Substitutions in an antibody Fv modelled against ribosomal protein uS17

The target is small ribosomal subunit protein uS17 from Dehalogenimonas: MEQKPQAKTMIGRVVSDKMMKTVIIEVEGSRQHPIYKKAYKVVKKYQVHDEAGAAHYGDIVEVAPSRPLSRTKHFRLLRVLTRGEVAESAELKEIT

The starting Fv, numbered sequentially along each chain, is: VH: EVQLQESGTELVKPGASVKISCKASGYTSDYTDMHWVKQRPEQGLEWIGYIIPYYGYTKYNEKFKVKATLTADQSSSTAYMQLNSLTSEDSAVYFCKRPDEKNLGVEYWGQGTTLTVSS VL: DIELTQSPSSLSASLGGKVTITCKASQDVYKLLGWYQHKPGKGPRLLIHYAKFLSPGIPSRFRGSGSGRDYSFSISNLEGGDIATYYCLQDLFSSTFGGGTKLEIK

Modelled complex:
């Protein structure tokens, strides 16, 4: 197979997993303030195709651009970086 | 239980290439990233890159983009790392690792492959 | 690439004591930072993930904290089995290990 240039990926937090094979993520970016020249944070939402159903609310995920899967879905899930529920469960296990 | 078995110790000459393997036993997921790590006593641990076998997607540390090539064979549950144009700086222990699919606070590590590049 | 500055590079401490190791990233890594223990002849072991959460089976005397660029790791009630080199690792897009901290116990 020929080697293809890989598009840049994004990391975000799953804020909705209510749709079939689709999660909505929030991605933090930064912009330079036009007057003060200091960076400040911005947040954008994206629809992400999750074929395996691997991502759930609260998870931190990495996603990549893909061919359009619908009018609004241009990204696919690559991997889950941390579990929201597992992180909370680990904290509770620590107490008990 | 997932176990990662790496290929055996290699002694090679400068300028050659080597291909190190990492075979997963137990259950495996083709969607889970498989990472490679270089360990030298004086330089510590260095991340080389990962591959996601299902997609064939790779990401590399810029330092290793030319040196290393990551591939995977889904049918054998084996990941590969090829190292090219070997020099003494490539002498190291190389680990493969992957997270557990369900509990990402759990990781599996291979036993390490010792590569010695000598004239 | 994101650089991680890990301090100190070595530590010497007494049994039963406490040590603290820091890791500073060149940019915000959004808590995508873990702490590893590495002993000679063994593979590295993940202790802490997502800056503060203990991996299963890790005693609560290991603790992590931090956000943004600044992260901290501590070991309380030091035991002989804690002699190891410790590394931070960030996982924002690519990964970077810190330079490591060699821990000795007197």
């Amino acid at each position: 197979m020929e080697q293809k240039p890989q598009a840049k990926t994004m990391i975000g937090r799953v804020v909705s997993d209510k749709m079939m094979k689709t999660v909505i993520i929030e991605v933090e970016g930064s912009r330079q303030h036009p007057i003060y020249k200091k960076a400040y944070k911005v947040v954008k939402k994206y629809q992400v195709h999750d074929e395996a159903g691997a991502a759930h609310y609260g998870d931190i995920v990495e996603v990549a651009p893909s061919r359009p899967l619908s009018r609004t879905k241009h990204f696919r899930l690559l991997r889950v970086l941390t579990r929201g529920e597992v992180a909370e469960s680990a904290e509770l296990k620590e107490i008990t | 239980e997932v176990q990662l078995q790496e290929s055996g110790t290699e002694l090679v000459k400068p300028g050659a290439s080597v291909k190190i393997s990492c075979k997963a036993s137990g259950y495996t997921s083709d969607y889970t990233d498989m990472h490679w790590v270089k360990q030298r006593p004086e330089q510590g641990l260095e991340w080389i890159g990962y591959i996601i076998p299902y997609y064939g997607y790779t990401k590399y540390n810029e330092k290793f983009k030319v040196k290393a090539t990551l591939t995977a064979d889904q049918s054998s549950s084996t990941a590969y790392m090829q190292l090219n144009s070997l020099t003494s700086e490539d002498s190291a222990v190389y680990f493969c690792k992957r997270p557990d699919e369900k509990n990402l606070g759990v990781e599996y590590w291979g036993q390490g492959t010792t590569l010695t590049v000598s004239s | 690439d994101i650089e991680l500055t890990q301090s100190p590079s070595s530590l010497s401490a007494s049994l039963g004591g406490k040590v603290t190791i820091t890791c500073k990233a060149s940019q915000d890594v959004y808590k995508l930072l873990g702490w590893y223990q590495h002993k000679p002849g063994k593979g590295p072991r993940l202790l802490i993930h997502y800056a503060k959460f203990l991996s299963p089976g890790i005693p609560s005397r290991f603790r992590g904290s931090g956000s943004g660029r600044d992260y901290s790791f501590s070991i309380s009630n030091l035991e002989g089995g804690d002699i190891a080199t410790y590394y931070c690792l960030q996982d924002l897009f690519s990964s970077t290990f810190g330079g490591g901290t060699k821990l000795e116990i007197k």

The site centres on the target strand from R76 to T82, neighbouring strand residues I11, I60 and E62, the N-terminal loop, and the helix beginning near V86. Target R79 forms salt bridges with heavy-chain D33 and light-chain D91. All structures and binding effects here are computed predictions, with no experimental measurement behind them. Each mutant is built on and compared with the reference, the best design up to that point.

1. Q: How does heavy-chain Y57→M / light-chain Y50→I fare? A: It is strongly disfavored by the calculation. In the reference, heavy-chain Y57 in CDR-H2 rests against target Q6, T9 and L78, and light-chain Y50 in CDR-L2 against target T82. The mutant has no reliable docked position. Aliphatic side chains may poorly replace these broad rings, though either substitution could be responsible.

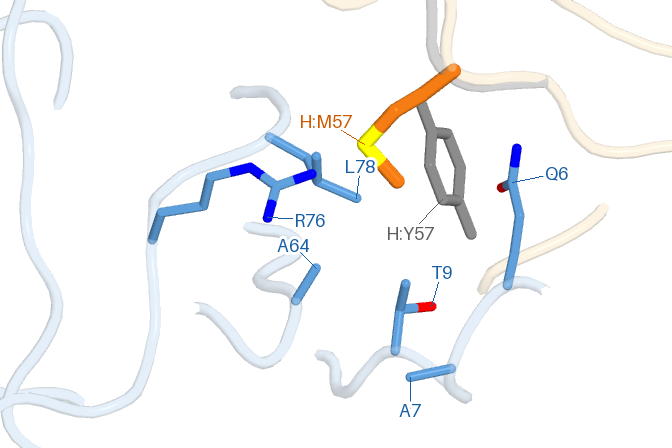
Heavy-chain Y57→M, laid onto the reference pose near target Q6, T9 and L78, with the old side chain gray, the new one orange and target residues blue. Each close-up shows one of several predicted models, with close polar atoms joined by dashes; the text follows the consensus of the predictions, so the two can differ.

2. Q: What follows from heavy-chain Y31→E / Y57→L? A: The calculation strongly disfavors the pair. Heavy-chain Y31 in CDR-H1 originally lies against target A52, and heavy-chain Y57 covers target L78 and the N-terminal loop. With both rings gone, no dependable complex emerges. The glutamate might also be repelled by target E51.

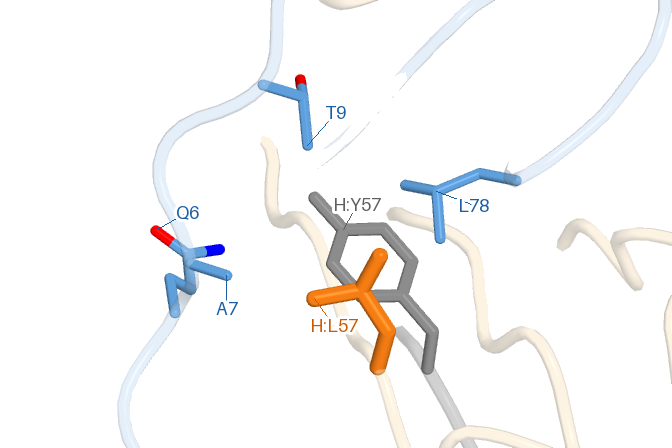
Heavy-chain Y57→L with target Q6, A7, T9 and L78.

3. Q: What is predicted for heavy-chain Y57→R / light-chain L92→F? A: This mutant is disfavored. The arginine keeps contact with target Q6 and L78 and hydrogen-bonds to the A7 backbone, but brings positive charge close to target R76. The phenylalanine in CDR-L3 retains target I11 and adds I95. The pose shifts, and heavy-chain K59 loses its salt bridge to target E62, which together with the repulsion may outweigh the gains.

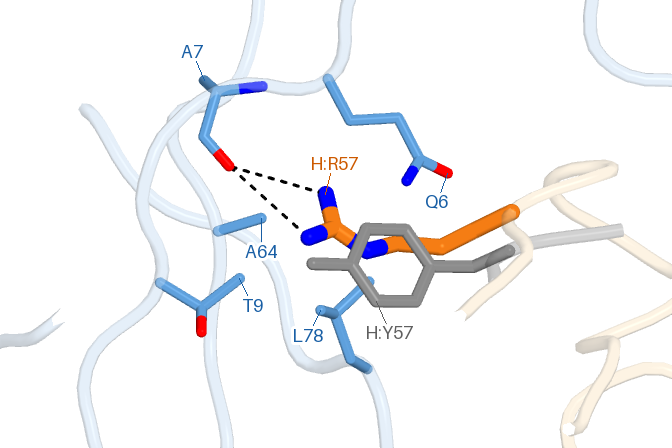
Heavy-chain Y57→R with target Q6, A7, T9 and L78.

4. Q: Where does heavy-chain Y50→Q / N103→D rank? A: Far below the reference, strongly disfavored. Heavy-chain Y50 in CDR-H2 hydrogen-bonds to target E62 and lies against R79, whereas heavy-chain N103 in CDR-H3 has no lasting contact. The mutant cannot be placed with confidence. The tyrosine is the likelier loss, since glutamine is shorter and offers no ring to the arginine.

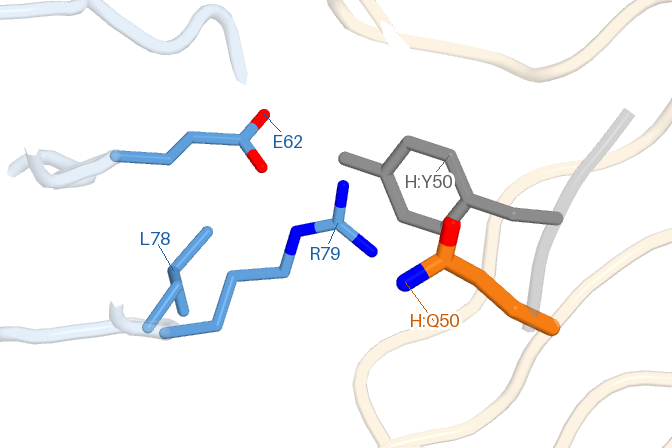
Heavy-chain Y50→Q with target E62, L78 and R79.

5. Q: What does heavy-chain Y55→N do? A: It is strongly disfavored by the calculation. This CDR-H2 tyrosine leans on target R76 and hydrogen-bonds to the L77 backbone, and its replacement alone leaves the docking uncertain. Asparagine is probably too small and polar to cover the long side chain of R76.

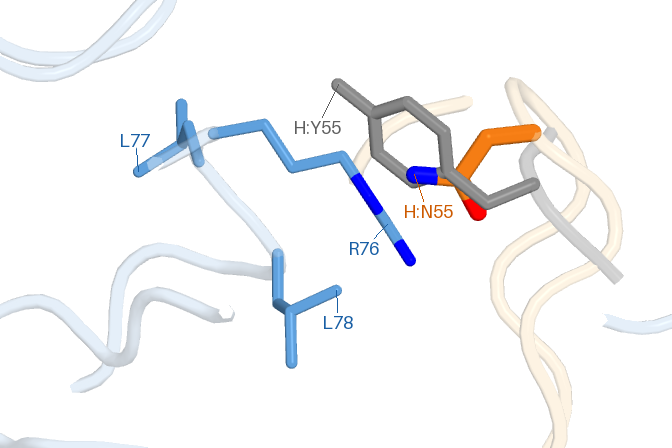
Heavy-chain Y55→N with target R76, L77 and L78.

6. Q: How does heavy-chain N103→W / light-chain Y30→D compare? A: The calculation strongly disfavors it. Heavy-chain N103 holds no persistent contact, and light-chain Y30 in CDR-L1 only grazes target E28, yet no credible pose remains. Those contacts do not explain so large a fall. A bulky tryptophan in CDR-H3, or an aspartate near target E28, could contribute.

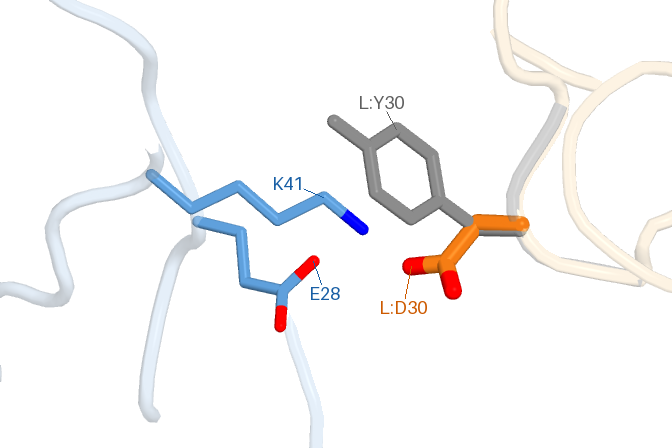
Light-chain Y30→D, laid onto the reference pose, with target E28 and K41.

7. Q: What happens with heavy-chain Y31→N / N103→T / light-chain L92→S? A: The combination is strongly disfavored. Small polar residues replace heavy-chain Y31, which covers target A52, and light-chain L92, which covers target I11; heavy-chain N103 has no regular partner to lose. The complex is no longer reliably modelled, plausibly because two nonpolar contacts go at once.

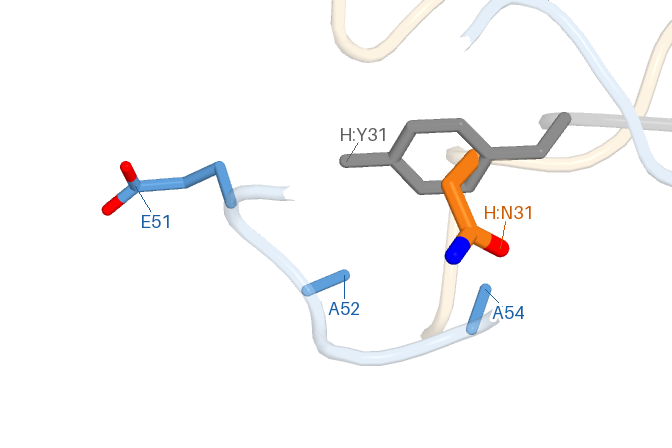
Heavy-chain Y31→N with target E51, A52 and A54.

8. Q: How does light-chain F53→N / S94→T fare? A: It is favored by the calculation and becomes the reference. Light-chain F53 in CDR-L2 touches target A87, while the asparagine has no steady partner, and neither serine nor threonine engages the target at light-chain 94. Heavy-chain Y57 also loses contact with target Q6. The contacts do not explain the gain, but the ring at light-chain 53 appears dispensable.

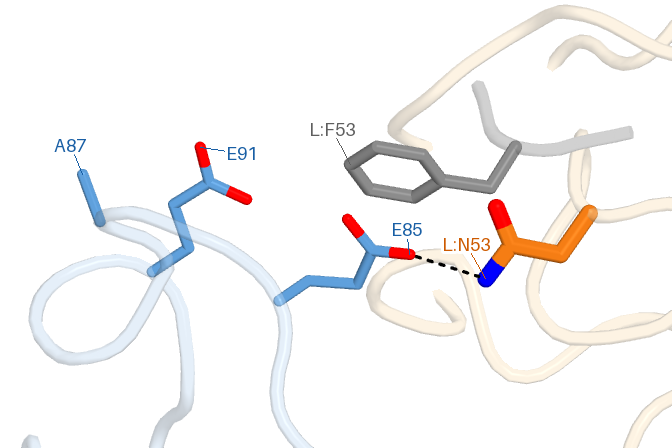
Light-chain F53→N with target E85, A87 and E91.

9. Q: What is predicted for light-chain K31→R? A: The calculation favors it, and it is carried forward. The CDR-L1 lysine only brushes target E91, and the arginine makes no stable contact in this model. Elsewhere, heavy-chain Y54 gains contact with target E51, and light-chain N53 with target V86. Arginine may suit the acidic helix nearby, although no direct bond accounts for the improvement.

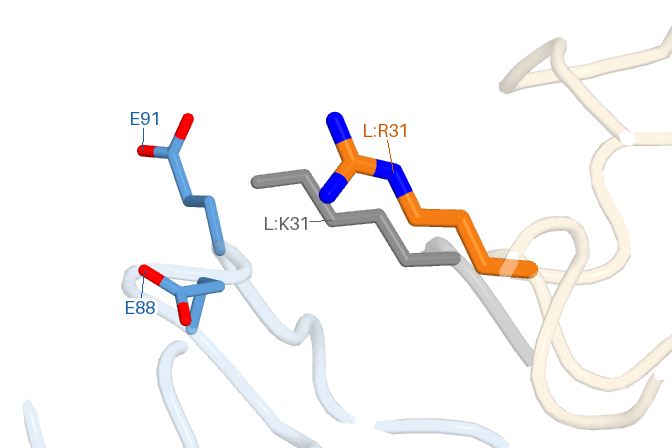
Light-chain K31→R with target E88 and E91.

10. Q: What follows from heavy-chain L104→R / light-chain F93→L? A: The pair is disfavored. Heavy-chain L104 in CDR-H3 sits against target V80, L81 and T82. Arginine keeps L81 and hydrogen-bonds to the V80 backbone, but crowds target R79 with like charge. In CDR-L3, the leucine trades target T9 and M10 for E62, keeping I11 and the backbone hydrogen bond to R79. Putting charge on a nonpolar patch is the likelier cost.

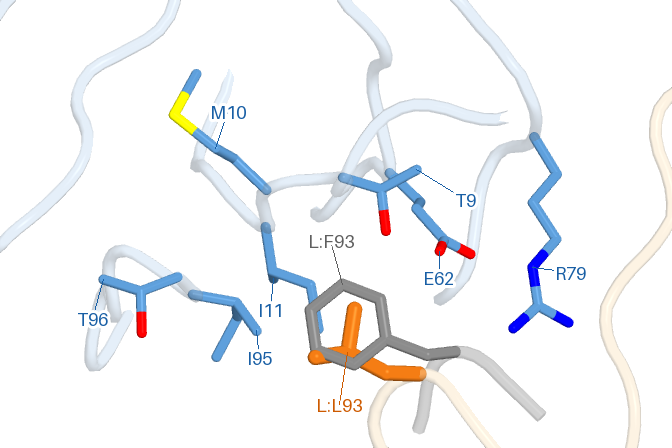
Light-chain F93→L with target T9, M10, I11, E62 and R79.

11. Q: Where does heavy-chain D100→N / N103→D / light-chain F93→G rank? A: Above the reference: it is favored, and all three substitutions are kept. Neither CDR-H3 position steadily touches the target, before or after. The glycine gives up packing on target T9, M10 and I11 but preserves the backbone hydrogen bond to R79. Light-chain L32 regains target I11, and light-chain Y50 adds target I60 and A90, while heavy-chain Y54 and K102 lose their contacts with target E51 and R83, respectively. Less bulk may let the light chain settle closer, but no single substitution can be credited.

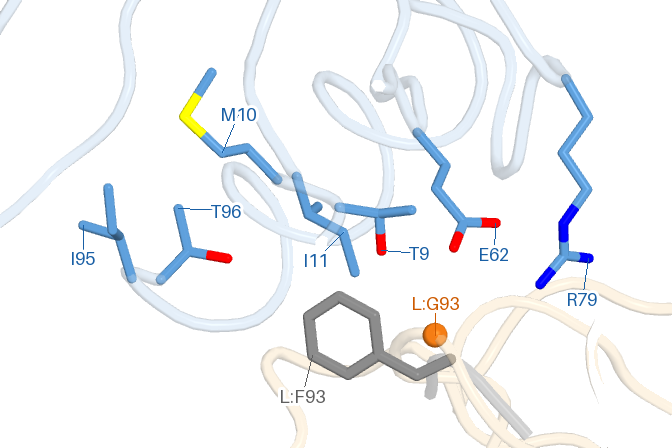
Light-chain F93→G with target T9, M10, I11, E62 and R79.

12. Q: What does heavy-chain Y31→W do? A: The calculation is essentially indifferent, so the tyrosine stays. Both rings lie against target E51 and A52, and heavy-chain K102 recovers its backbone hydrogen bond to target R83. This spot seems to accept either aromatic surface without rewarding the larger one.

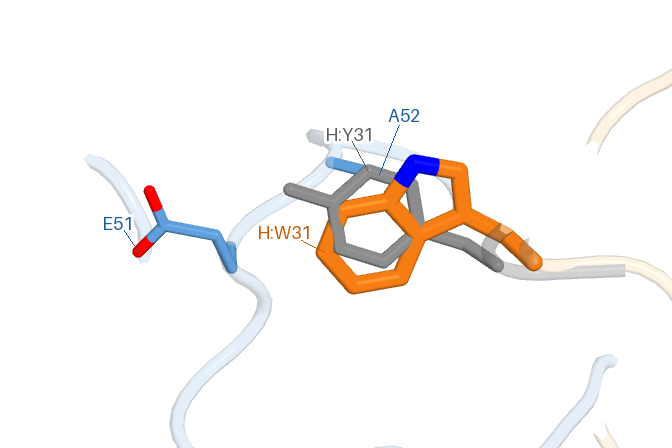
Heavy-chain Y31→W with target E51 and A52.

13. Q: How does heavy-chain Y54→P / Y57→V / light-chain Y50→M compare? A: It is strongly disfavored. Light-chain Y50 in the reference spans target I60, T82, V86, A87 and A90 and hydrogen-bonds to E91; methionine keeps only T82. The proline drops a glancing contact with target E51, and the valine keeps target L78 and adds A7. CDR-H2 gains some contacts, but the salt bridge that light-chain R31 makes to target E94 in the reference disappears. Weaker engagement of the helix probably accounts for much of the fall.

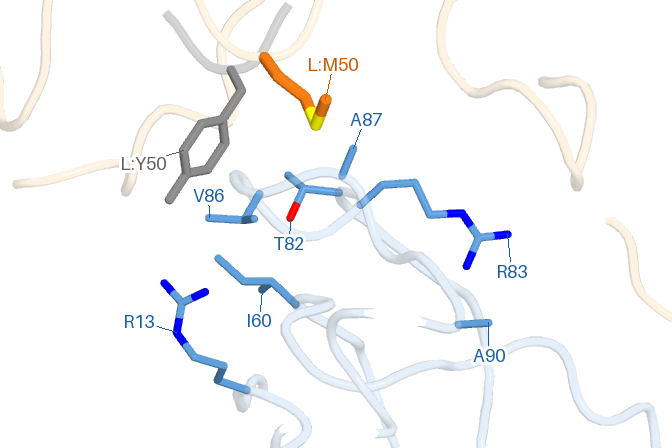
Light-chain Y50→M with target I60, T82, V86, A87 and A90.

14. Q: What happens with heavy-chain K102→S / light-chain L32→E? A: The calculation strongly disfavors this mutant. Heavy-chain K102 only skims target R83, but light-chain L32 in CDR-L1 nestles among target I11, I60 and L81. No trustworthy pose is found. Burying a carboxylate among three hydrophobic side chains is the more plausible cause.

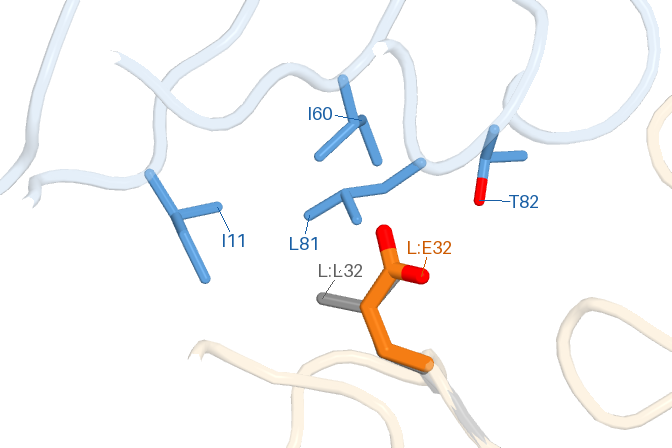
Light-chain L32→E, laid onto the reference pose, with target I11, I60, L81 and T82.

15. Q: How does heavy-chain Y31→K / D33→P / light-chain G93→Y fare? A: It is strongly disfavored. The lysine keeps target A52 but loses E51. The proline in CDR-H1 still touches target R79 but cannot form the salt bridge. The tyrosine packs on target T9, M10 and I11 and hydrogen-bonds to the I11 backbone, while that position's backbone bond to R79 is lost. The added packing apparently cannot offset two lost polar links to R79.

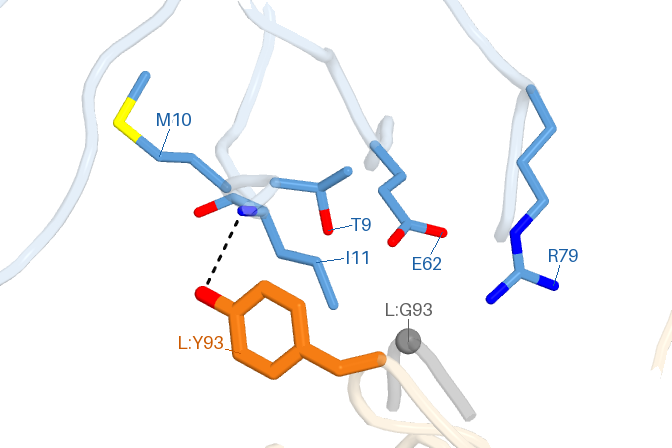
Light-chain G93→Y with target T9, M10, I11, E62 and R79.

16. Q: What is predicted for heavy-chain Y50→W / Y55→I / light-chain R31→Y? A: This set is disfavored by the calculation. The tryptophan stays against target R79 without the hydrogen bond to E62, and the isoleucine preserves packing on target R76. The new tyrosine exchanges the salt bridge to target E94 for packing on E91. Heavy-chain Y57 gains contacts with target A7, T9 and A64, but these seem not to repay the two lost bonds to glutamates.

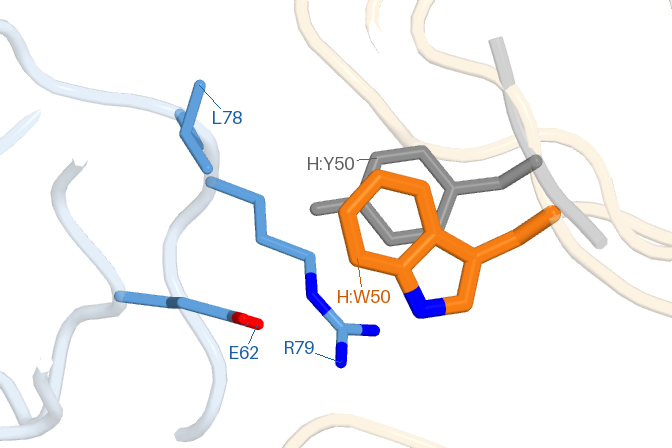
Heavy-chain Y50→W with target E62, L78 and R79.

17. Q: What follows from heavy-chain Y31→R / Y50→F? A: The calculation strongly disfavors the pair. The arginine keeps target A52 but loses E51, and the phenylalanine retains target R79 but lacks the hydroxyl that bonds to E62. Light-chain Y50 gains a hydrogen bond to target R13, yet the light chain loses target A90 and the E94 salt bridge. Every replacement of heavy-chain Y50 accompanies a decline, suggesting that its hydroxyl matters, though none is tested alone.

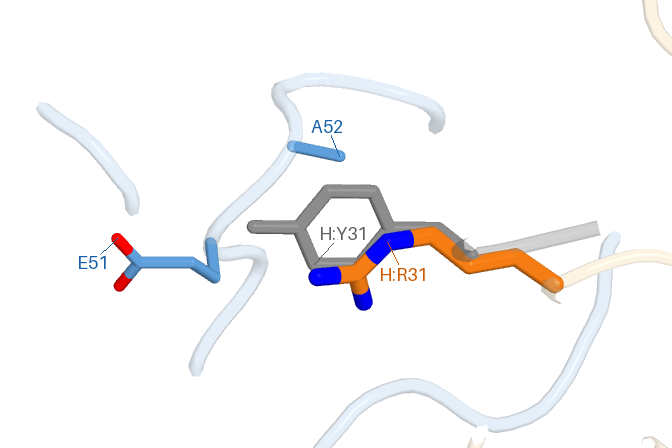
Heavy-chain Y31→R with target E51 and A52.

18. Q: What does heavy-chain T58→Q do? A: It is neither favored nor disfavored, and the reference stands. Both residues only graze target Q6 from the edge of CDR-H2. Heavy-chain K102 gains its backbone hydrogen bond to target R83 while light-chain L32 loses target I11. The side chain here appears to contribute little.

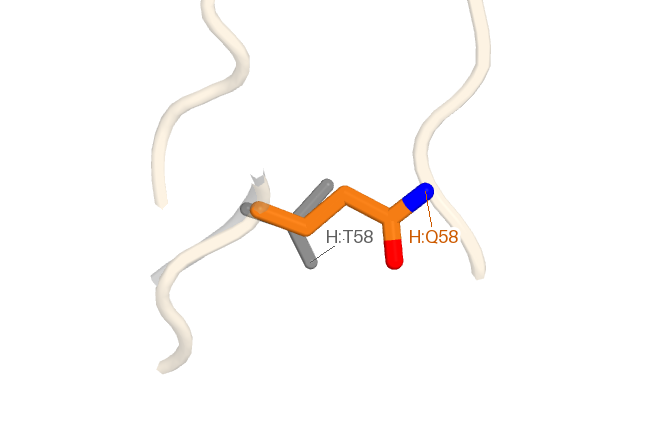
Heavy-chain T58→Q, with no target residue close enough to be drawn.

The best design overall is mutant 11, carrying heavy-chain D100→N / N103→D and light-chain K31→R / F53→N / F93→G / S94→T. It is strongly favored over the start, and its predicted interface is moderately confident. Its sequence is: VH: EVQLQESGTELVKPGASVKISCKASGYTSDYTDMHWVKQRPEQGLEWIGYIIPYYGYTKYNEKFKVKATLTADQSSSTAYMQLNSLTSEDSAVYFCKRPNEKDLGVEYWGQGTTLTVSS VL: DIELTQSPSSLSASLGGKVTITCKASQDVYRLLGWYQHKPGKGPRLLIHYAKNLSPGIPSRFRGSGSGRDYSFSISNLEGGDIATYYCLQDLGTSTFGGGTKLEIK

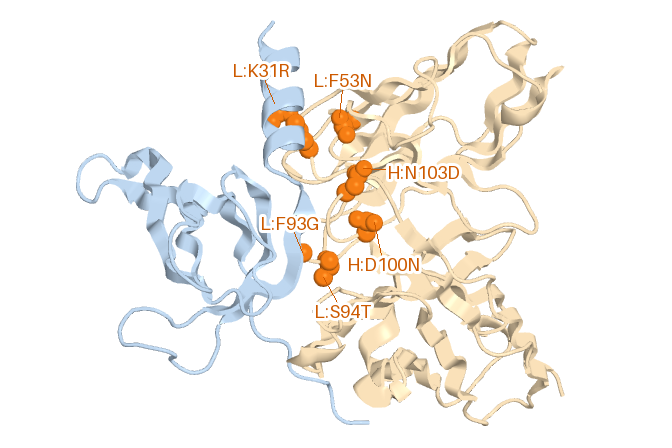
The final complex, with the target pale blue, the binder pale orange and side chains that differ from the start as orange spheres.

The predictions favor a binder that surrounds target R79 with acidic side chains at heavy-chain 33 and light-chain 91, a backbone hydrogen bond from light-chain 93, and tyrosine at heavy-chain 50, whose hydroxyl joins heavy-chain K59 in holding target E62. They favor leucine at light-chain 32 and 92 and heavy-chain 104 over the nonpolar patch of target I11, I60, V80 and L81. Tyrosines at heavy-chain 55 and 57 cover target R76 and L78, and either tyrosine or tryptophan serves at heavy-chain 31. Toward the target helix, the preferred residues are tyrosine at light-chain 50 and arginine at light-chain 31, with glycine at light-chain 93 possibly allowing a closer approach.

The calculations argue against charge on the nonpolar patch, positive residues beside target R76 or R79, and trading polar links to R79, E62 or E94 for extra packing. Most of these preferences are inferred from combined substitutions; the clearest single results are the cost of heavy-chain Y55→N and the benefit of light-chain K31→R.